Q: The target is a MIP18 family-like domain-containing protein from Planctomycetota.

Target sequence: MSDETTPQADPTTTPEATQGPDQEDILTALKAVKDPEIGVNIVDLGLIYAVQTREGEVDVEMTLTTPACPAGPQILGEATQVIESLQGVSKANVKLVMSPPWSPDRMSEDARDELGMF

Starting binder: SSFIIERIREFLRYIREQLRNYEDYDSEVAERFFERLLRVLRLSGSEEELRKFAAGRPEALKDPQAFTHFMLRANRFFRKLLRRRLRRASR

This is the structural model for those sequences.
């Protein structure tokens, strides 16, 4: 039978991967998660303090705009779900941290625009 | 009406000024903010929304972070209310 394995098409099609998403991919995915009280995504609000990846596991440390935020469990659950939906992720561990306290100066320029703060 | 729309715009500018100066928090600043909020709500908001914001007062005045969160909630609400009223006024 004819071999259908032809010469390599393109050097730029190097297989990318056996690796899962990097930190930037995780942050991009987290932009789908909004704080329902404020209506801005959690990355642009500056709620994500740390992202670490290891062999398909993702560890996230994040905070809330206030410790008593009633939407906290919902936000953490949505963050976990979004990360675990990424190809190459087997588990996401999203931890709520209270230090340092969140402040408005952590918000991105896009968040400030969305809130009408200019 | 244009009167109510302008009162909402004035209050939105006030919220943003307070958010820019969040480090200047004290209990008197927070009390004045709350008084102005309720005044604008009586002119422009529903009775249900007035009760919701009033019920949130103890938590909102607890500390600076809780107050900042409260201001962000108010900002979202009044931006939505302004958009709704501008749509009606364009008829």
């Amino acid at each position: 039978m004819s071999d259908e394995t032809t010469p390599q098409a393109d050097p730029t099609t190097t297989p990318e991967a056996t690796q899962g998403p990097d930190q930037e991919d995780i942050l991009t995915a987290l932009k789908a998660v909004k704080d329902p009280e404020i209506g801005v995504n959690i990355v642009d609000l500056g709620l994500i303090y740390a992202v670490q990846t290891r062999e398909g596991e993702v560890d996230v440390e994040m905070t809330l705009t206030t410790p008593a935020c009633p939407a906290g469990p919902q936000i953490l659950g949505e963050a976990t779900q979004v990360i675990e939906s990424l190809q190459g992720v087997s588990k996401a561990n999203v931890k709520l941290v209270m230090s340092p306290p969140w402040s408005p100066d952590r918000m991105s320029e896009d968040a400030r625009d969305e809130l009408g703060m200019f | 009406s244009s009167f109510i729309i302008e009162r909402i715009r004035e209050f939105l500018r006030y919220i943003r000024e307070q958010l820019r100066n969040y480090e200047d928090y004290d209990s008197e600043v927070a009390e004045r903010f709350f008084e102005r909020l309720l005044r604008v709500l009586r002119l422009s908001g529903s009775e249900e929304e007035l009760r919701k914001f009033a019920a949130g007062r103890p938590e909102a005045l607890k500390d600076p972070q809780a107050f900042t969160h409260f201001m962000l909630r108010a900002n979202r609400f009044f931006r939505k209310l302004l958009r709704r009223r501008l749509r009606r006024a364009s008829r």

A: Every structure and binding outcome here is computed, and none is measured.

Q: The first step makes the binder swaps E59D, L72R, N75V and R76L. On the target, E59 grazes A68, L72 rests against I38 and W102, N75 hydrogen-bonds to the L115 backbone, and R76 to the P36 backbone. Say whether this raises predicted binding.

A: It doesn't; it lowers it sharply, and no reliable complex emerges. Putting a charge against greasy I38 and W102 while removing hydrogen-bonding side chains is plausibly costly, but no swap is isolated.

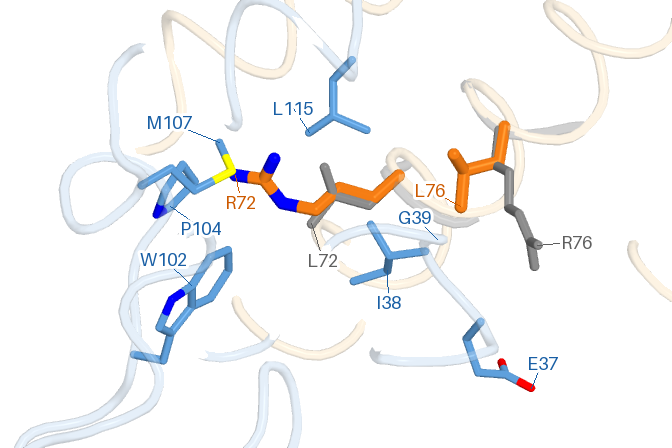
R76L and L72R overlaid on the earlier pose near target I38, G39 and W102, with old side chains gray, new ones orange and target residues blue. Only one of the repeated predictions is pictured each time, with dashes for its possible hydrogen bonds; only those that persist from model to model count as bonds in the text.

Q: Summarise the predicted binding consequence of Y22H with S27A. Y22, in a binder loop, touches target S103 and P104 and hydrogen-bonds to D105; S27 has no lasting contact.

A: Reduced binding. H22 keeps P104 and the D105 bond but leaves S103, and binder E23 comes close to the similarly charged D105. That repulsion may contribute, though the swaps cannot be separated.

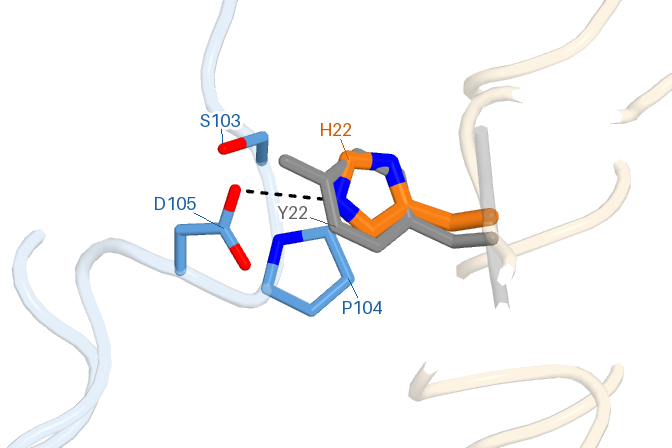
Y22H beside target S103, P104 and D105.

Q: Would R76H be a predicted gain or loss? R76, on the binder's fourth helix, bonds to the target's P36 backbone and lies against I38 and G39.

A: A gain, and it enters the best design so far. H76 nestles against target E37, I38 and G39, bonding to the I38 backbone instead. A compact polar ring probably suits this loop better than a long, flexible arginine, even though some contacts elsewhere fade.

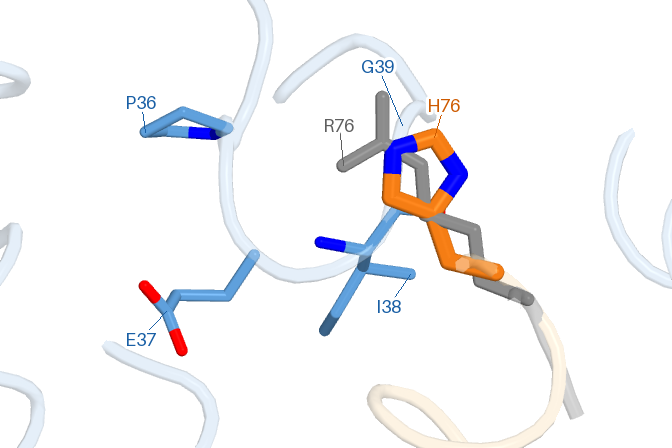
R76H at the target loop from P36 to G39.

Q: How would you describe the predicted impact of Q65W? Q65, on the same helix, touches target T65 and bonds to its backbone.

A: Strongly negative, most likely. W65 keeps that bond, adds one to the target's W102 backbone and spreads over T66, P67 and P101, but binder L72 loses W102. The bulky ring may unseat the helix, so more contact need not mean a better fit.

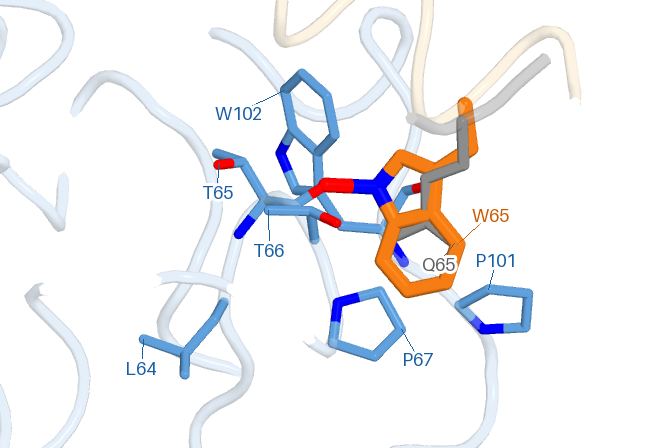
Q65W among target T65, T66, P67, P101 and W102.

Q: If we make Y22L, E59Q, R73E and R79K, do we lose predicted affinity? On the target, Y22 touches P104, E59 skims T66 and A68, R73 lies against E37, and R79 bonds to the E114 backbone.

A: Yes, it falls. L22 still meets P104, but E73 sets a negative charge beside target E37, K79 only brushes E114, and binder L72 loses W102. Charge repulsion is a reasonable suspect among several.

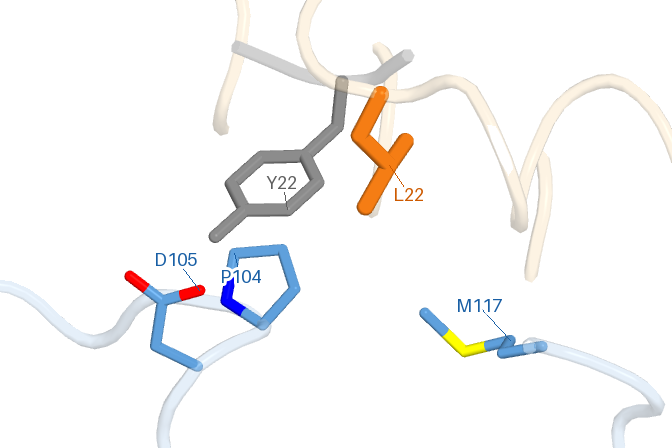
Y22L near target P104, D105 and M117.

Q: Take E59L, H69Y, R73A and H76R. On the target, E59 skims T66 and A68, H69 bonds to T65 and touches T66, R73 meets E37, and H76 bonds to the I38 backbone. Say whether these raise predicted binding.

A: They don't; they lower it. Y69 reaches target E37, T66 and P70 without the T65 bond, A73 hardly reaches E37, and R76 lacks the I38 bond. Losing those hydrogen bonds may matter, and H76R undoes the earlier gain.

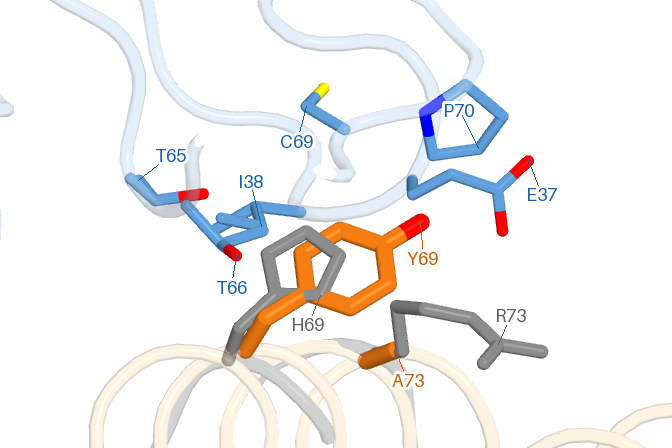
H69Y and R73A near target E37, T65, T66 and P70.

Q: Summarise the predicted consequence of L19E, R20I, T68D and R73Q. L19 and R20, on the binder's first helix, touch target M117; T68 meets W102 and P104, and R73 meets E37.

A: Greatly reduced binding. I20 touches target P104 and M117 and Q73 bonds to E37, but E19 loses its contact and D68 keeps only P104. Carboxylates probably suit this largely nonpolar patch poorly.

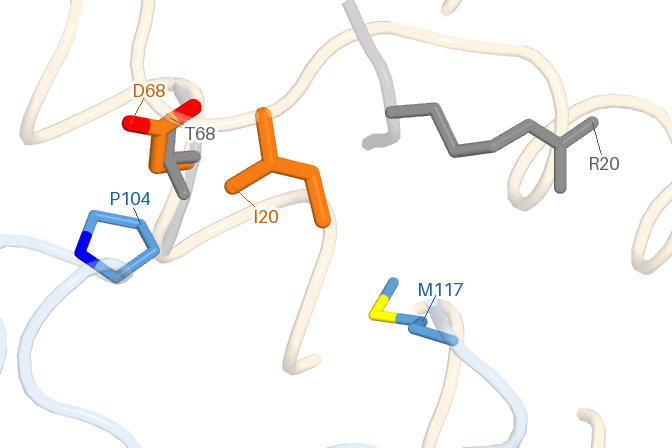
R20I and T68D near target P104 and M117, with the old binder overlaid on the new pose.

Q: Would L19A, H69R, L72M and R73K be a predicted gain or loss? On the target, L19 touches M117, H69 meets T65 and T66, L72 meets I38 and W102, and R73 meets E37.

A: A large loss. R69 forms a salt bridge with target E37, which K73 also touches. However, A19 only grazes M117, M72 trades W102 for M107 and L115, and binder Q65 lets go of T65. The new bridge seemingly cannot repay these losses.

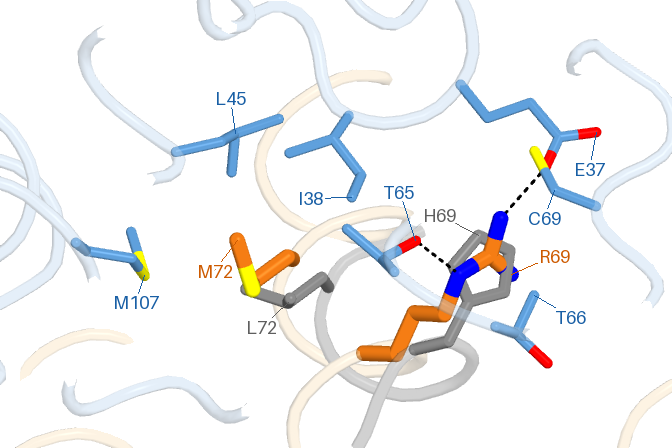
H69R and L72M near target E37, I38, T65, T66 and M107.

Q: How would you describe the predicted impact of E59K alone? E59, on the binder's third helix, only skims target T66 and A68.

A: Negative, most likely. K59 makes no lasting contact with the target, and so small a change in contacts does not explain the drop.

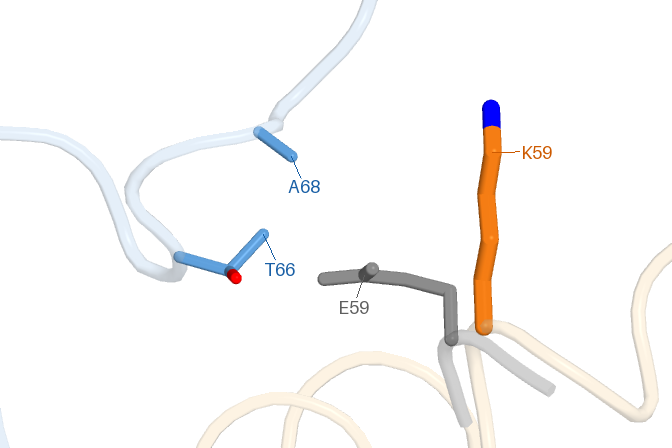
E59K near target T66 and A68.

Q: If we make L19V and R73K, do we lose predicted affinity? L19 rests against target M117, and R73 against E37.

A: No, we gain it, and both swaps join the best design so far. V19 touches target P104 as well as M117, and K73 forms a salt bridge with E37. Binder R20 also bonds to the F118 backbone, and Y22 to D105. A snugger nonpolar fit and better charge pairing could each contribute.

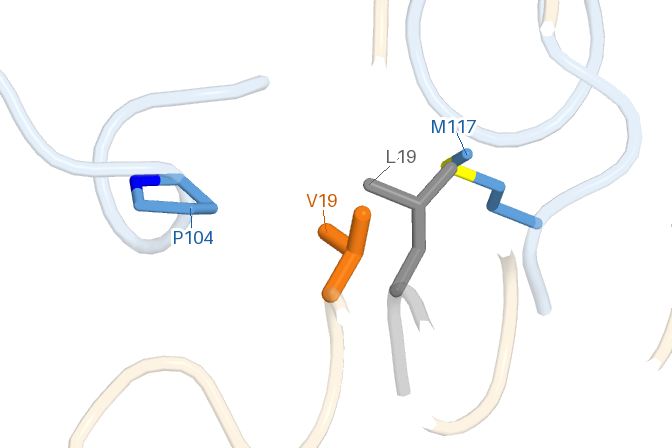
L19V beside target P104 and M117.

Q: Consider Y22F, Q65M, A66F and R79Y. On the target, Y22 bonds to D105, Q65 to the T65 backbone and R79 to the E114 backbone, while A66 grazes T66. Say whether these raise predicted binding.

A: They don't; they lower it steeply. F22 stays against target S103 to D105, M65 meets T66, P67 and P101, F66 meets A68, and Y79 meets G116. Those hydrogen bonds all vanish, and the added nonpolar contact apparently fails to compensate.

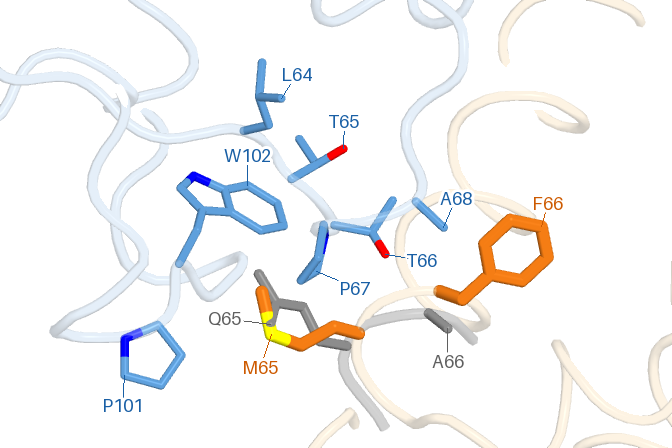
Q65M and A66F near target T65, T66, P67, A68 and P101.

Q: Summarise the predicted consequence of R20D, Y22H, R79F and R84E. On the target, R20 bonds to the F118 backbone, Y22 to D105, and R79 to the E114 backbone while touching L115. R84 has no lasting contact.

A: Enhanced binding, so all are carried forward. D20 forms a salt bridge with target R112, H22 keeps the D105 bond, and F79 lies across E114, L115 and G116; E84 stays clear. The bridge and the ring's broad contact are plausible reasons, though neither is isolated. Y22H was part of a loss earlier, so its own effect is unclear.

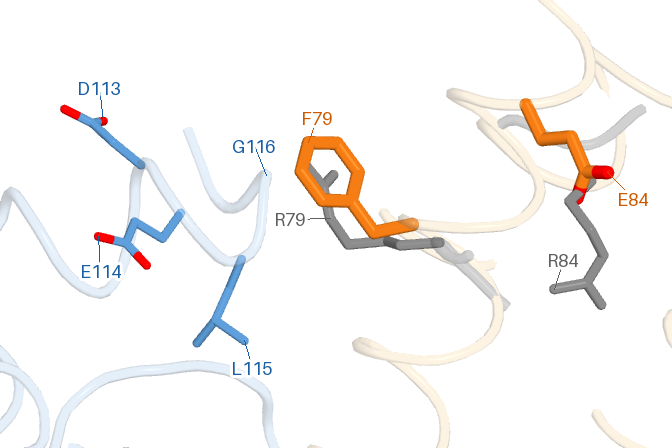
R79F and R84E, with target D113, E114, L115 and G116.

Q: Would E59R, Q65N, L72F and F79L be a predicted gain or loss? On the target, E59 grazes A68, Q65 bonds to the T65 backbone, L72 meets I38 and W102, and F79 covers E114 to G116.

A: A large loss. F72 additionally reaches target M107 and M117, N65 bonds to the W102 backbone instead, L79 keeps only L115, and R59 makes no lasting contact. Binder D20 loses its bridge to R112, hinting that the first helix shifts, perhaps to accommodate the larger F72.

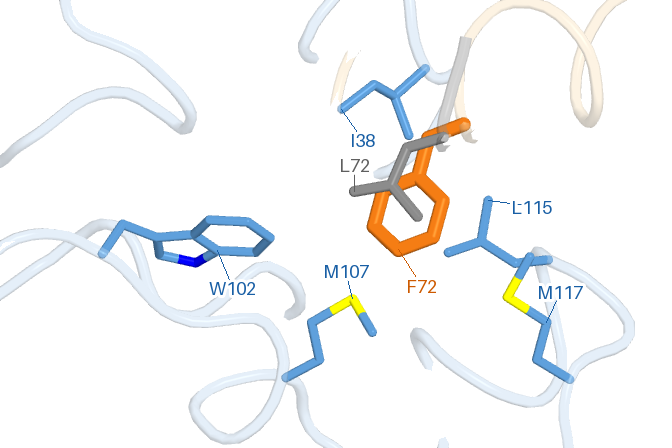
L72F among target I38, W102, M107, L115 and M117.

Q: How would you describe the predicted impact of E23D with F79K? Binder E23 sits near the like-charged target D105, and F79 covers E114 to G116.

A: Negative, most likely. D23 leaves the repulsion in place, K79 offers just a bond to the target's E114 backbone, and binder R16 and V19 slip from M117 toward L115. Losing the ring's broad contact is the likelier cause.

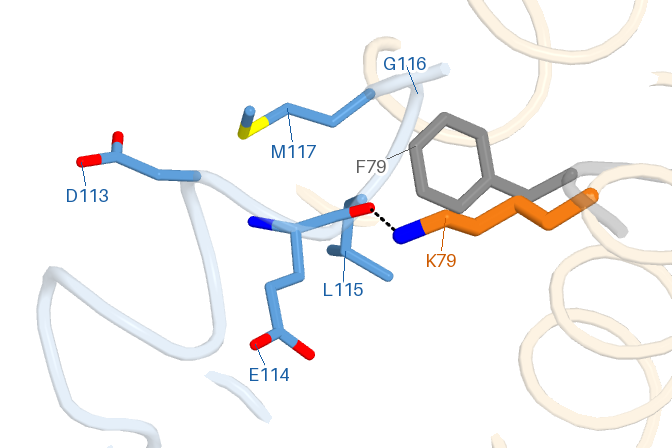
F79K beside the target stretch from D113 to M117.

Q: If we make R16I and L72A, do we lose predicted affinity? R16 lies against target M117 and F118 and bonds to the F118 backbone; L72 meets I38 and W102.

A: Yes, it falls heavily, and no trustworthy bound arrangement appears. Isoleucine's side chain cannot form that bond and alanine offers little nonpolar surface, so either swap could be responsible.

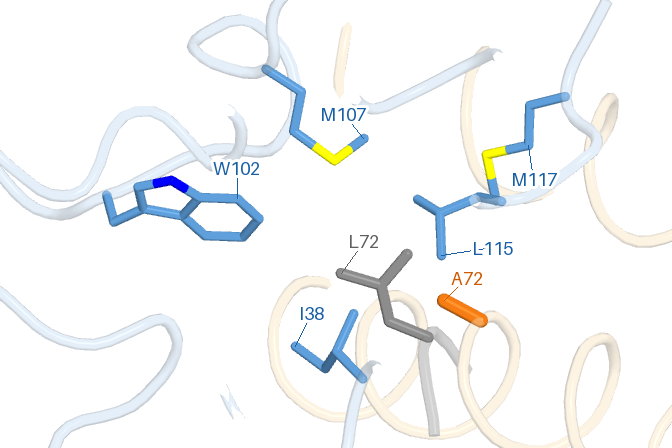
L72A overlaid on the earlier pose near target I38, W102 and M107.

Q: Now take V19L and L72Q. V19 touches target P104 and M117, and L72 touches I38 and W102. Say whether these raise predicted binding.

A: They don't; they lower it drastically, leaving no dependable complex. Leucine at 19 was compatible with a modelled complex earlier, so suspicion falls on the polar glutamine in a greasy site.

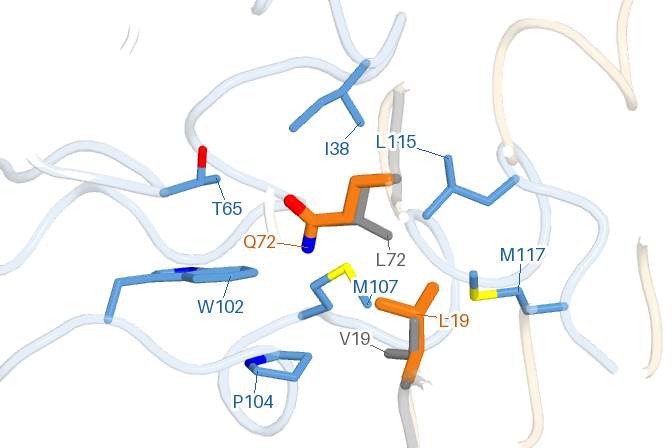
L72Q and V19L overlaid on the earlier pose near target I38, W102, P104 and M117.

Q: Summarise the predicted consequence of I4L. I4, early in the binder's first helix, has no lasting target contact.

A: Essentially unaltered binding, and the swap is not kept. L4 also stays clear of the target, as expected for a mild change away from the interface.

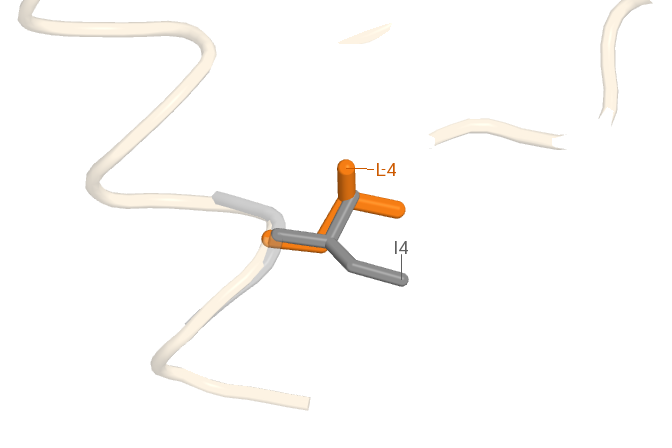
I4L, with no target residue near enough to draw.

Q: Would L72A alone be a predicted gain or loss? L72 still rests against target I38 and W102.

A: A large loss, with no reliable placement on the target. This isolates position 72: trimming the leucine is enough to undo the modelled complex, probably by leaving a gap against I38 and W102.

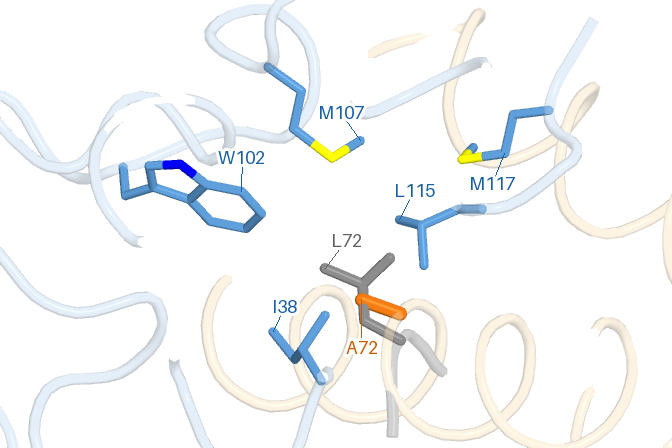
L72A near target I38, W102, M107, L115 and M117.

Q: How would you describe the predicted impact of R16A, D20N, T68N and L72I? On the target, R16 holds M117 and F118, D20 pairs with R112, T68 meets W102 and P104, and L72 meets I38 and W102.

A: Strongly negative, most likely, again without a credible complex. The swaps remove the arginine's reach and the aspartate's charge while reshaping the contact with W102, so isoleucine alone cannot be blamed.

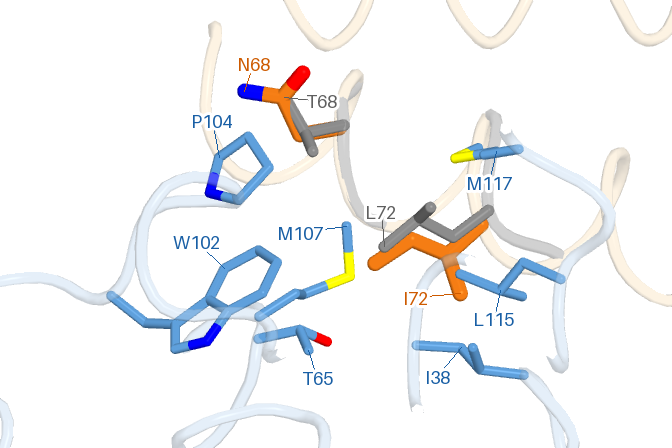
L72I and T68N overlaid on the earlier pose near target I38, W102 and P104.

Q: Which design is best overall?

A: The one carrying L19V, R20D, Y22H, R73K, R76H, R79F and R84E. It is predicted to bind far better than the start, with a confidently modelled interface.

Its sequence: SSFIIERIREFLRYIREQVDNHEDYDSEVAERFFERLLRVLRLSGSEEELRKFAAGRPEALKDPQAFTHFMLKANHFFFKLLRERLRRASR

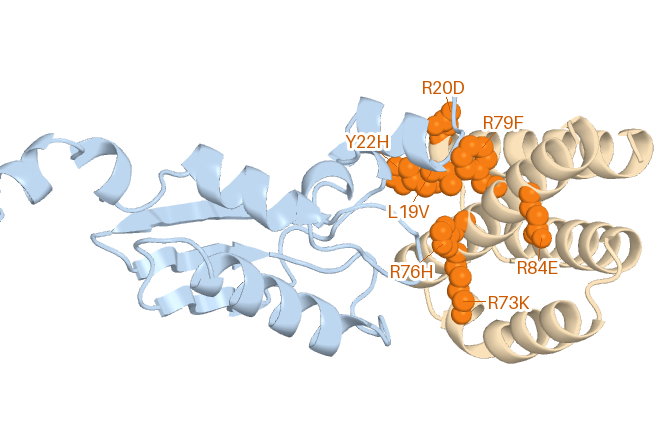
The final complex, with the target pale blue, the binder pale orange and side chains that differ from the start as orange spheres.

Q: What does this target want from a binder?

A: The predictions favor a nonpolar center ringed by polar contacts, supplied mainly by the binder's first and fourth helices. Leucine at 72 sits against target I38 and W102, and every variant replacing it fares far worse. Beside it, T68 meets W102 and P104, and valine at 19 meets P104 and M117.

Along the fourth helix, the predictions favor glutamine at 65 and histidine at 69 for bonds to target T65, lysine at 73 opposite E37, and histidine at 76 for the I38 backbone. N75 bonds to the L115 backbone, and phenylalanine at 79 covers E114 to G116. On the first helix and the following loop, R16 holds target M117 and F118, aspartate at 20 pairs with R112, and histidine at 22 bonds to D105.

The predictions disfavor shrinking 72, bulk at 65 and lysine at 59. On evidence from combined swaps only, they also disfavor charges in the nonpolar center, an acid facing target E37, and giving up hydrogen bonds merely to add contact.